The target is bacterial thioredoxin: MAQDITDASFQAEVIESSEPVLVDFWAPWCGPCRAVSPVLEEIASEHQLRVVKVNVDENQQTAAQYGVLSLPTMILFKDGVEAAKVIGAYPKKKLVAQLALGG

The starting antibody Fv, with its heavy chain (HC) and light chain (LC) each numbered sequentially: VH: QVQLVQSGAEVKKPGSSVKVSCKASGYGYYIYAINWVRQAPGQGLEWIGQINRYSGTTNYNAKFQGRVTITVDKSTTTAYMELSSLRSEDTAVYFCAGDVTKSDQVILDYWGQGTTVTVSS VL: DIQMTQSPSSLSASVGDRVTITCKASQDIDELLAWYQQKPGKAPKFLIYYASILNWGVPDRFSGSGSGTDFTLTISSLQPEDFATYFCQQSRDYPLTFGQGTKLEIK

Computed backbone of the complex, before any changes:
């Protein structure tokens, strides 16, 4: 479901996307990042969002560009612009609220 | 992998100080905060304090206020906890624990191996 | 300071048993509770955050529940490797505080 995005593909897949893209900045060694991943897929399915993942160990340029200093960090992009940002692993209801998806 | 490696065991006299180090290896750049927790022999866990690795902001348990200093050396990814005016009841294993998640809950998901500090005359 | 009281302090159980450990906060901490497992001579291992969310890699026989002041950790079918001491921890207010621990012994 969630596509892996790289430093090379971020512009095309996220910034130039015509649909909203929820970007999950994560790392394989980050337990909470991995625990929250299926919750983000549920949210994306329920809210008609595309969810993508950026592994910060392998994609440091993108992580630095968006100031990612702690994990997980989720950024919702609309028309190539940051619409919402969530730092940390939260229960589904809090994630939905912080991403401003409830309405 | 993130690994926290602490300095070795120490034997100290009452009234002296101890400084324990905690070095993050691997992907330690993403550790948002370093926490220090101690465990006296046969007892539970006691939080000493924390430092935000980026801002240098500290928060100490009032029980240790005035005796504890927590610092970080960003260039070596090493945190330090110094406890002064040692007493016999400070004998414990001292753990550092890393929180990679900046959220409203402190999550201690990476722990060092512990440093035994023995205070005896 | 927020006091965290665990019960029981110790418990003996057989492999395959369902065990429940409780943790009570002296005041409302919402869901800001974590659970840790500690084996002798080792550092604690993080299990659960937000009272009920399992860390990655934690077996699904572990579960947590509760909010406010009353919380439980349940192991649905005890395994030999679950022999350990379990601690709850609140992070609603500083100082962060732990329960006194529950020692789980395998019969």
């Amino acid at each position: 479901m969630a596509q892996d995005i790289t430093d090379a593909s971020f512009q095309a897949e996220v910034i130039e996307s015509s649909e909203p893209v929820l970007v999950d900045f994560w790392a394989p060694w980050c337990g909470p990042c991995r625990a929250v991943s299926p919750v983000l897929e549920e949210i994306a399915s329920e809210h008609q969002l595309r969810v993508v993942k950026v592994n910060v160990d392998e994609n440091q340029q993108t992580a630095a560009q968006y100031g990612v200093l702690s994990l997980p960090t989720m950024i919702l992009f609309k028309d190539g612009v940051e619409a919402a940002k969530v730092i940390g692993a939260y229960p589904k209801k809090k994630l939905v609220a912080q991403l401003a998806l409830g309405g | 992998q993130v690994q926290l490696v602490q300095s070795g065991a120490e034997v100290k006299k009452p009234g002296s100080s101890v400084k324990v180090s905690c070095k993050a290896s691997g992907y330690g750049y993403y550790i948002y905060a370093i926490n220090w927790v101690r465990q006296a022999p046969g007892q539970g866990l006691e939080w000493i304090g924390q430092i935000n690795r980026y801002s240098g902001t500290t928060n100490y348990n009032a029980k240790f206020q005035g005796r504890v200093t927590i610092t970080v050396d960003k260039s070596t990814t090493t945190a330090y906890m110094e406890l002064s005016s040692l007493r016999s009841e400070d004998t414990a294993v001292y753990f550092c624990a890393g929180d990679v998640t900046k959220s409203d809950q402190v999550i201690l998901d990476y722990w060092g191996q512990g440093t035994t500090v023995t205070v005896s005359s | 300071d927020i006091q965290m009281t665990q019960s029981p302090s110790s418990l003996s159980a057989s492999v395959g048993d369902r065990v429940t450990i409780t943790c009570k906060a002296s005041q409302d901490i919402d869901e800001l509770l974590a659970w840790y497992q500690q084996k002798p001579g080792k550092a604690p291992k993080f299990l659960i955050y937000y009272a009920s969310i399992l860390n990655w890699g934690v077996p699904d026989r572990f579960s947590g529940s509760g909010s406010g002041t009353d919380f439980t950790l349940t192991i649905s079918s005890l395994q030999p490797e679950d022999f350990a001491t379990y601690f709850c921890q609140q992070s609603r207010d500083y100082p962060l505080t732990f329960g006194q621990g529950t020692k789980l012994e395998i019969k």

All structures and outcomes here are model predictions, and none has been tested by experiment.

The first design combines HC S103G, HC Y110H and LC Y49F. In the starting antibody, HC S103 rests on target Y90, HC Y110 lies against target W29 and hydrogen-bonds to its backbone, and LC Y49 touches target A89. Together the swaps help predicted binding, and this design becomes the parent. HC H110 keeps both interactions with W29, while HC G103 only grazes target I87 and Y90. LC F49 now meets target P32 and A35 as well as A89. Losing a hydroxyl plausibly suits this nonpolar patch, although no one swap can be given the credit.

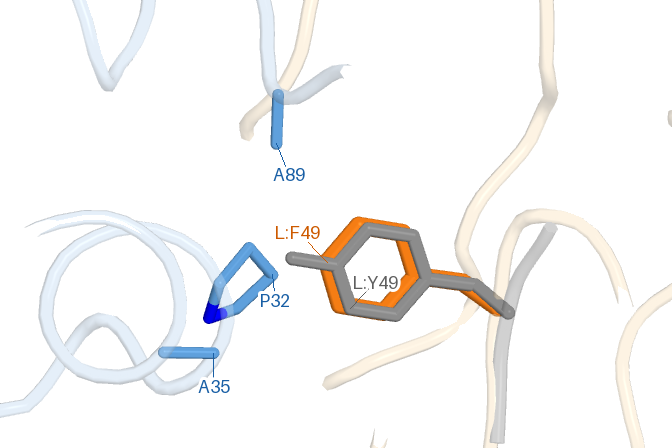
LC Y49F beside target P32, A35 and A89, with the old side chain gray, the new one orange and the target's residues blue. In every panel, a dashed line is a polar contact in that particular model; the text goes by what most predictions agree on, which may be fewer bonds.

The next design makes one swap, LC F49D, replacing the ring that covers target P32, A35 and A89. Under this swap, the interface is predicted to become much weaker. The model finds no reliable binding arrangement. Proline and alanine offer a carboxylate no partner, so the likely cost is a buried charge on top of lost nonpolar contact.

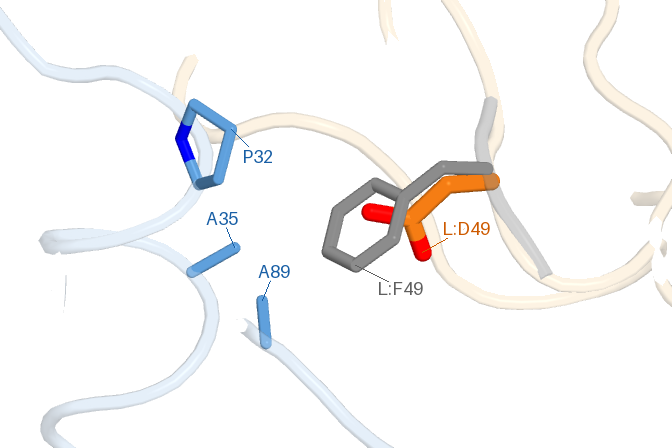
LC F49D, overlaid on the parent's pose, with target P32, A35 and A89.

HC T101W, HC K102Y, LC F49Y and LC N55W come together. In the parent, HC T101 touches target P32, HC K102 lies on I87, LC F49 covers the proline and alanines, and LC N55 meets G31. The variant shows a large predicted loss of affinity. Its placement on the target is uncertain. Every swap adds bulk, so crowding is a reasonable guess.

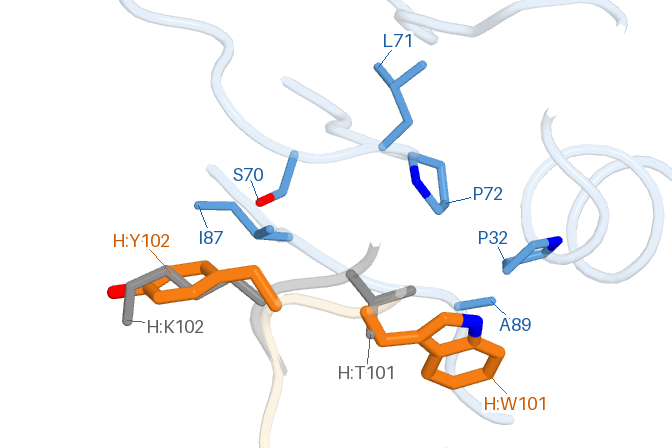
HC T101W and HC K102Y with target P32, S70, L71, P72, I87 and A89.

LC D93E lengthens an acidic residue in the third LC loop that has no lasting contact with the target. Relative to the parent, the predicted association is essentially unchanged, and the swap is not kept. The glutamate also stays clear of the target. Elsewhere LC F46 gains contact with target P32, without evident benefit.

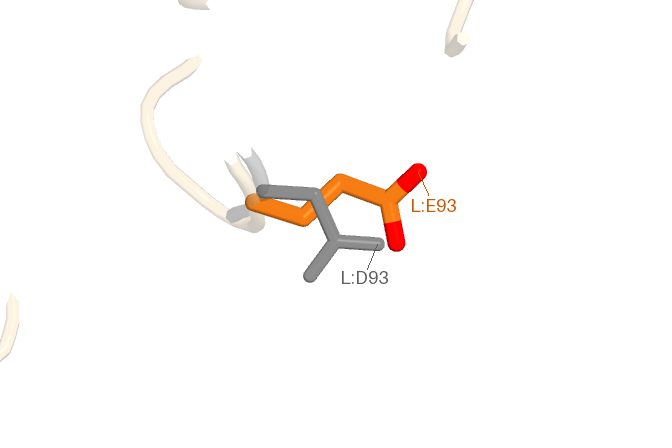
LC D93E, with no target residue near enough to be drawn.

Consider HC K102G, HC G103D, LC L32G and LC F49Y. HC K102 lies on target I87, HC G103 skims I87 and Y90, LC L32 makes no regular contact, and LC F49 covers its nonpolar patch. The combination badly hurts predicted binding. HC G102 brushes target S70 and HC D103 meets Y90, but LC Y49 retains only A89. Target K94 loses its salt bridge to HC D104 and its packing with LC Y50, and HC Y30 leaves target V68. The damage may come from thinner contact at several places.

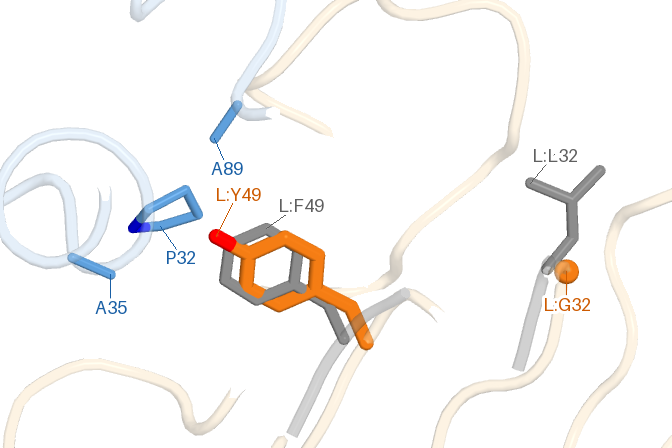
LC F49Y and LC L32G with target P32, A35 and A89.

Another design joins HC Y54N, HC D109A and LC F49Y. HC Y54 lies against target L69 and hydrogen-bonds to its backbone, HC D109 grazes target G31 and P32, and LC F49 sits on P32, A35 and A89. With these swaps, the modelled interface becomes far weaker. Neither HC N54 nor HC A109 holds a contact, LC Y49 misses A35, and HC Y32 comes off target S70. Asparagine is probably too short to replace the tyrosine at L69, though the other swaps may contribute.

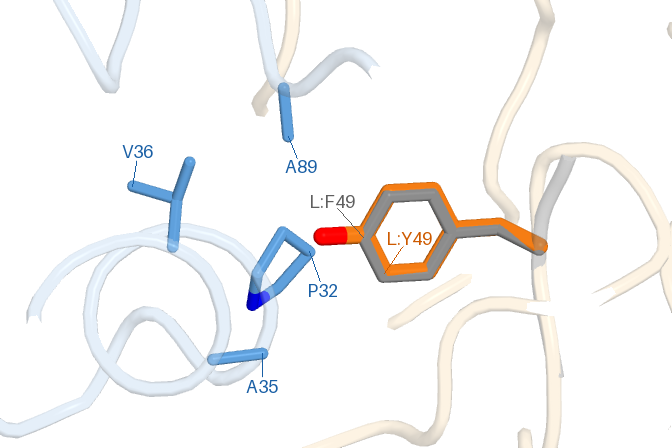
LC F49Y with target P32, A35, V36 and A89.

HC D109Q, LC Y50S and LC L54D follow. HC D109 and LC L54 are marginal, near target G31 and P32 and target A35 respectively. LC Y50 spreads over target Y90, P91 and K94 and hydrogen-bonds to the lysine. Predicted affinity falls steeply, and no dependable complex emerges. Removing the broad tyrosine ring is the likeliest cause, since serine cannot span the same surface.

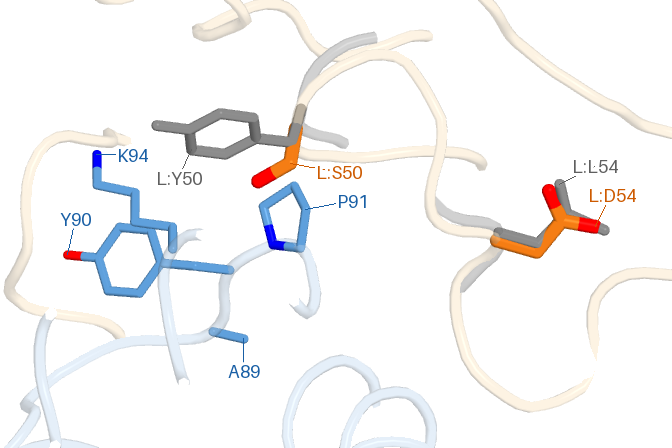
LC Y50S and LC L54D with target A89, Y90, P91 and K94.

HC K102G now appears alone, removing the lysine that lies on target I87. Relative to the parent, it strengthens the predicted association, and this design becomes the new parent. The glycine only brushes target S70 and I87. The salt bridge from HC D104 and the hydrogen bond from LC Y50 to target K94 both vanish, as does the packing of LC N55 on target G31. The contacts therefore do not explain the gain; glycine may let the third HC loop settle with less strain. The earlier loss with this swap probably arose from its companions.

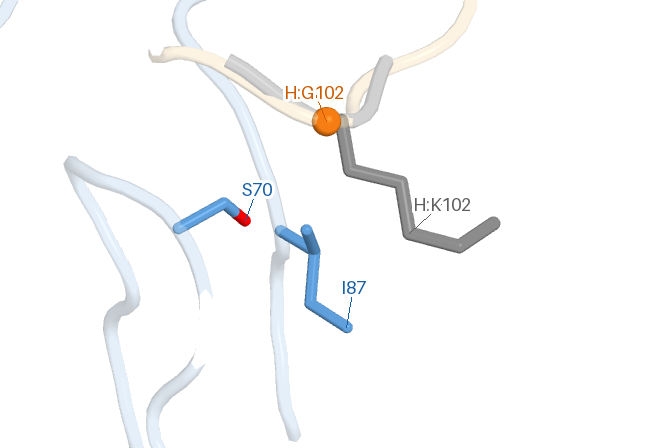
HC K102G with target S70 and I87.

Take HC Y29K, HC N52I, HC R53T and HC D109A. HC Y29 hydrogen-bonds to target Q60, HC D109 just reaches P32, and HC N52 and HC R53 have no consistent contact. The set improves predicted binding, and all four swaps are carried into the new parent. HC K29 grazes target L69, while the other three stay off the target. The contacts offer no explanation, and an effect on loop shape is only a possibility.

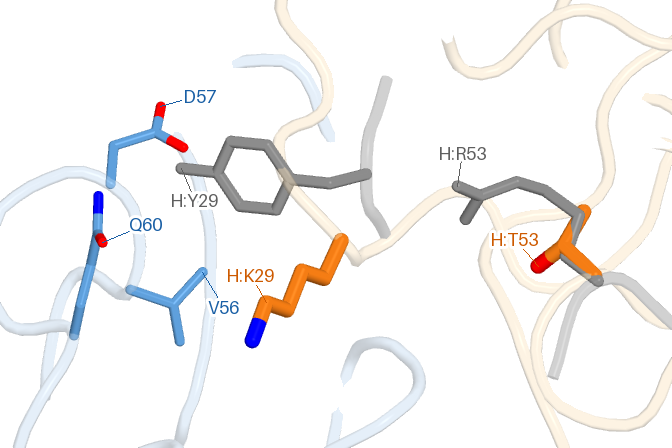
HC Y29K and HC R53T with target V56, D57 and Q60.

HC I107K changes a residue that lightly touches target P32. Under this swap, the interface is expected to become much weaker. The lysine presses on target P32 and A89, and HC Y27 and HC T101 gain contacts, but LC F46 leaves P32 and HC Y30 leaves target L69. As with LC F49D, a charge is brought to the nonpolar patch, where shedding its water probably costs more than the added contact repays.

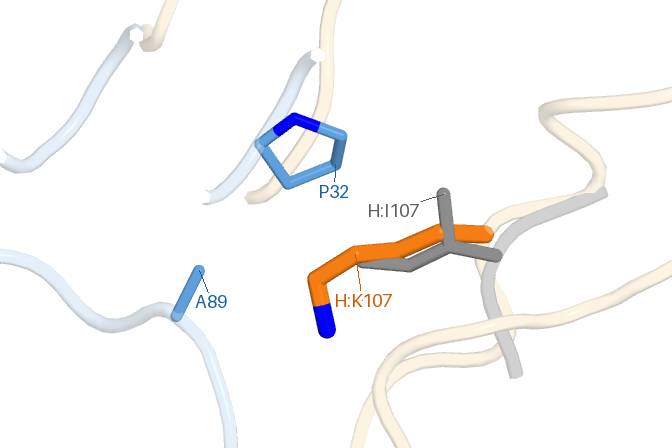
HC I107K with target P32 and A89.

The next design carries HC Y27R, HC Y30S and HC I107V. HC Y27 rests on target W29, HC Y30 reaches W29, V56, V68, L69 and L71, and HC I107 skims P32. The variant shows a predicted loss of affinity. HC R27 keeps W29 and adds a salt bridge to target D57, but HC S30 retains only W29, and HC V107 falls out of contact. An ion pair and a little new packing elsewhere apparently cannot make up for uncovering a hydrophobic cluster.

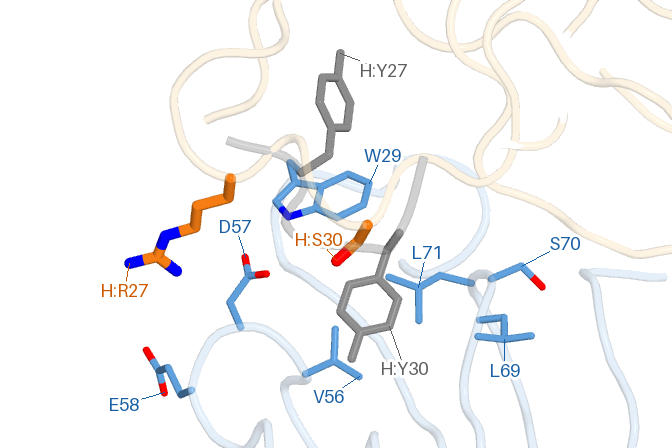
HC Y30S and HC Y27R with target W29, V56, D57, E58, L69, S70 and L71.

LC Y50T replaces the ring lying across target Y90, P91 and K94. Compared with the parent, it greatly weakens the predicted association. Threonine reaches only P91, and HC Y30 loses target L69. HC D104 regains its salt bridge to K94 and HC K29 hydrogen-bonds to target Q60, but neither rescues the design. This single swap supports the inference that LC position 50 needs a broad side chain.

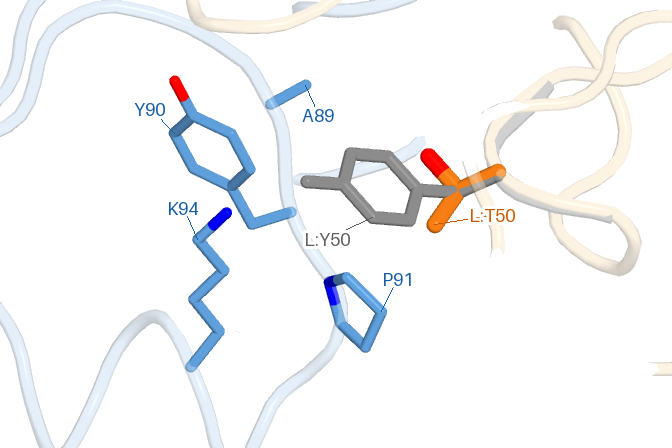
LC Y50T with target A89, Y90, P91 and K94.

Now consider HC G103D, LC I53T and LC L54V. HC G103 skims target I87 and Y90, LC I53 sits on P91, and LC L54 grazes A35. These swaps sharply reduce predicted binding. HC D103 meets target G88 and Y90 and hydrogen-bonds to the A89 backbone. However, LC T53 keeps only a light touch on P91 and A35, LC Y50 leaves K94, and HC Y30 leaves target L69. LC V54 remains marginal. Either the added charge or the reduced nonpolar cover could be responsible.

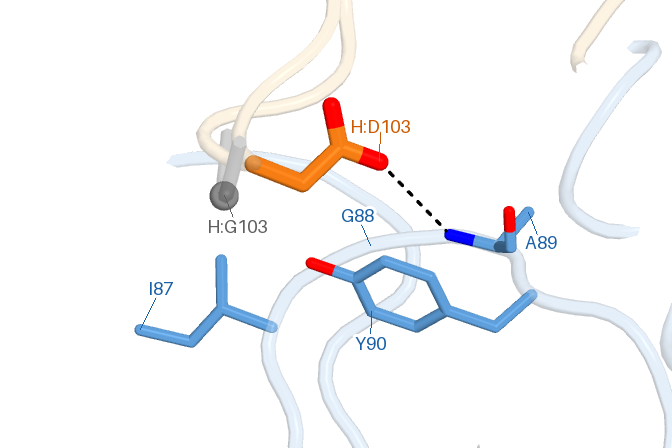
HC G103D with target I87, G88, A89 and Y90.

HC Y30N, HC G102P and HC D104K are combined. HC Y30 covers the cluster beside target W29, HC G102 makes a backbone hydrogen bond to target S70, and HC D104 lies on Y90. With these swaps, the predicted interface becomes far weaker, and the model cannot place the antibody with confidence. Each is suspect: asparagine gives up the ring, proline constrains the backbone and lacks an amide hydrogen, and lysine puts positive charge near target K94.

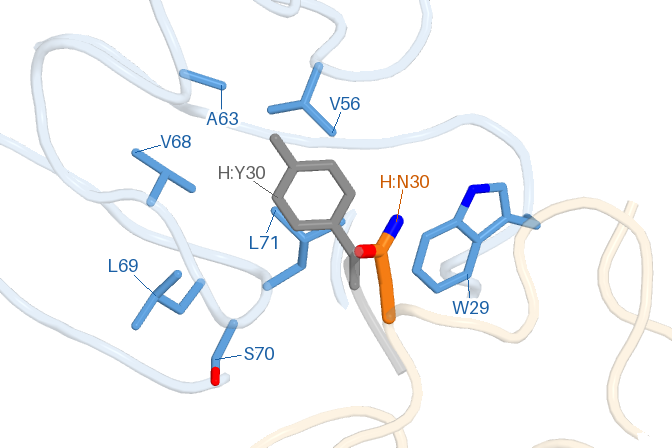
HC Y30N with target W29, V56, A63, V68, L69, S70 and L71.

HC G102R replaces the glycine whose backbone bonds to target S70. The result is a large predicted drop in affinity. Arginine lies on target I87, as lysine once did, and the salt bridge between HC D104 and target K94 returns. The S70 bond is gone, and HC Y30 loses target L69. Both long, basic residues fare worse than glycine here, which suggests that the loop's backbone fit matters more than contact with I87.

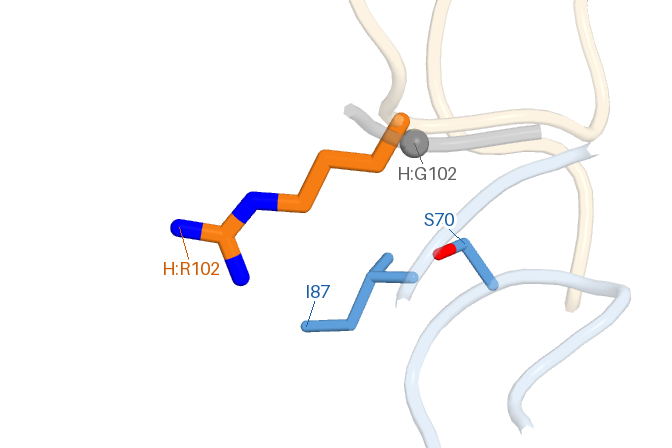
HC G102R with target S70 and I87.

HC T101V, LC F49V and LC N55L all alter residues around target P32. HC T101 rests on it, LC F49 covers it along with A35 and A89, and LC N55 brushes it and G31. Relative to the parent, the predicted association is much weaker, with no trustworthy binding geometry. All three replacements are nonpolar, so hydrophobicity alone seems insufficient. The lost ring, or the lost polar groups, may be needed for fit.

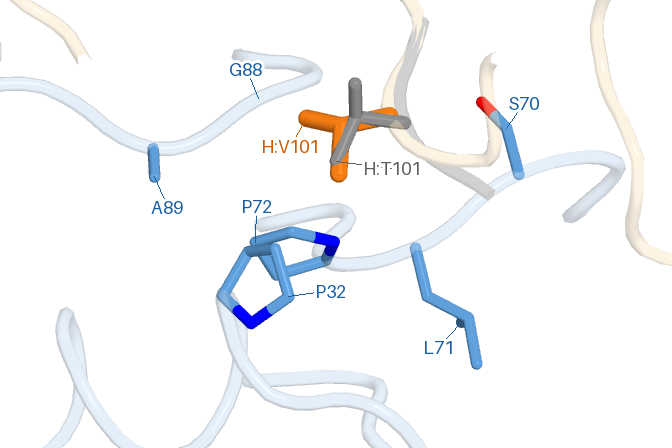
HC T101V with target P32, S70, L71, P72, G88 and A89.

The best design overall carries HC Y29K, N52I, R53T, K102G, S103G, D109A and Y110H, together with LC Y49F. It is predicted to bind far better than the start, with a confidently modelled interface.

Its sequence is: VH: QVQLVQSGAEVKKPGSSVKVSCKASGYGKYIYAINWVRQAPGQGLEWIGQIITYSGTTNYNAKFQGRVTITVDKSTTTAYMELSSLRSEDTAVYFCAGDVTGGDQVILAHWGQGTTVTVSS VL: DIQMTQSPSSLSASVGDRVTITCKASQDIDELLAWYQQKPGKAPKFLIFYASILNWGVPDRFSGSGSGTDFTLTISSLQPEDFATYFCQQSRDYPLTFGQGTKLEIK

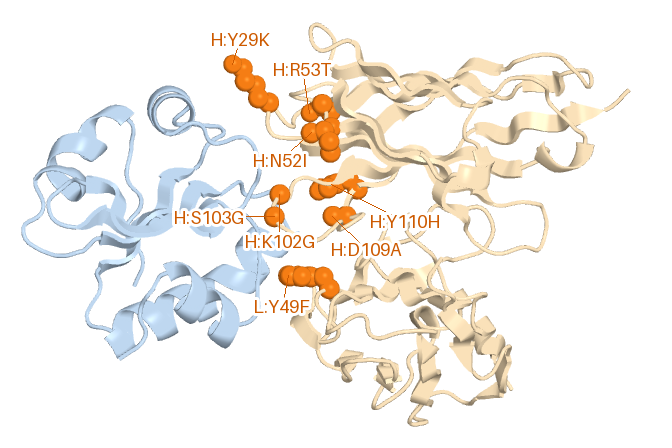
The whole final complex, with the target pale blue, the binder pale orange and side chains that differ from the start as orange spheres.

Against this thioredoxin, the predictions favor aromatic cover of three largely nonpolar patches. HC Y30 spans target W29, V56, V68, L69 and L71, flanked by HC Y27 and HC Y54. LC F49 covers target P32, A35 and A89, and LC Y50 lies across target Y90, P91 and K94, helped by LC I53. Between them, the predictions favor a third HC loop that binds through its backbone, with HC V100 bonded to target L71 and HC G102 to target S70. Glycine is preferred at HC 102 and accompanies a gain at HC 103.

The predictions disfavor charge at LC 49 or HC 107, long basic side chains at HC 102, and small replacements for the central rings. Added salt bridges and hydrogen bonds do not appear to compensate for lost nonpolar fit.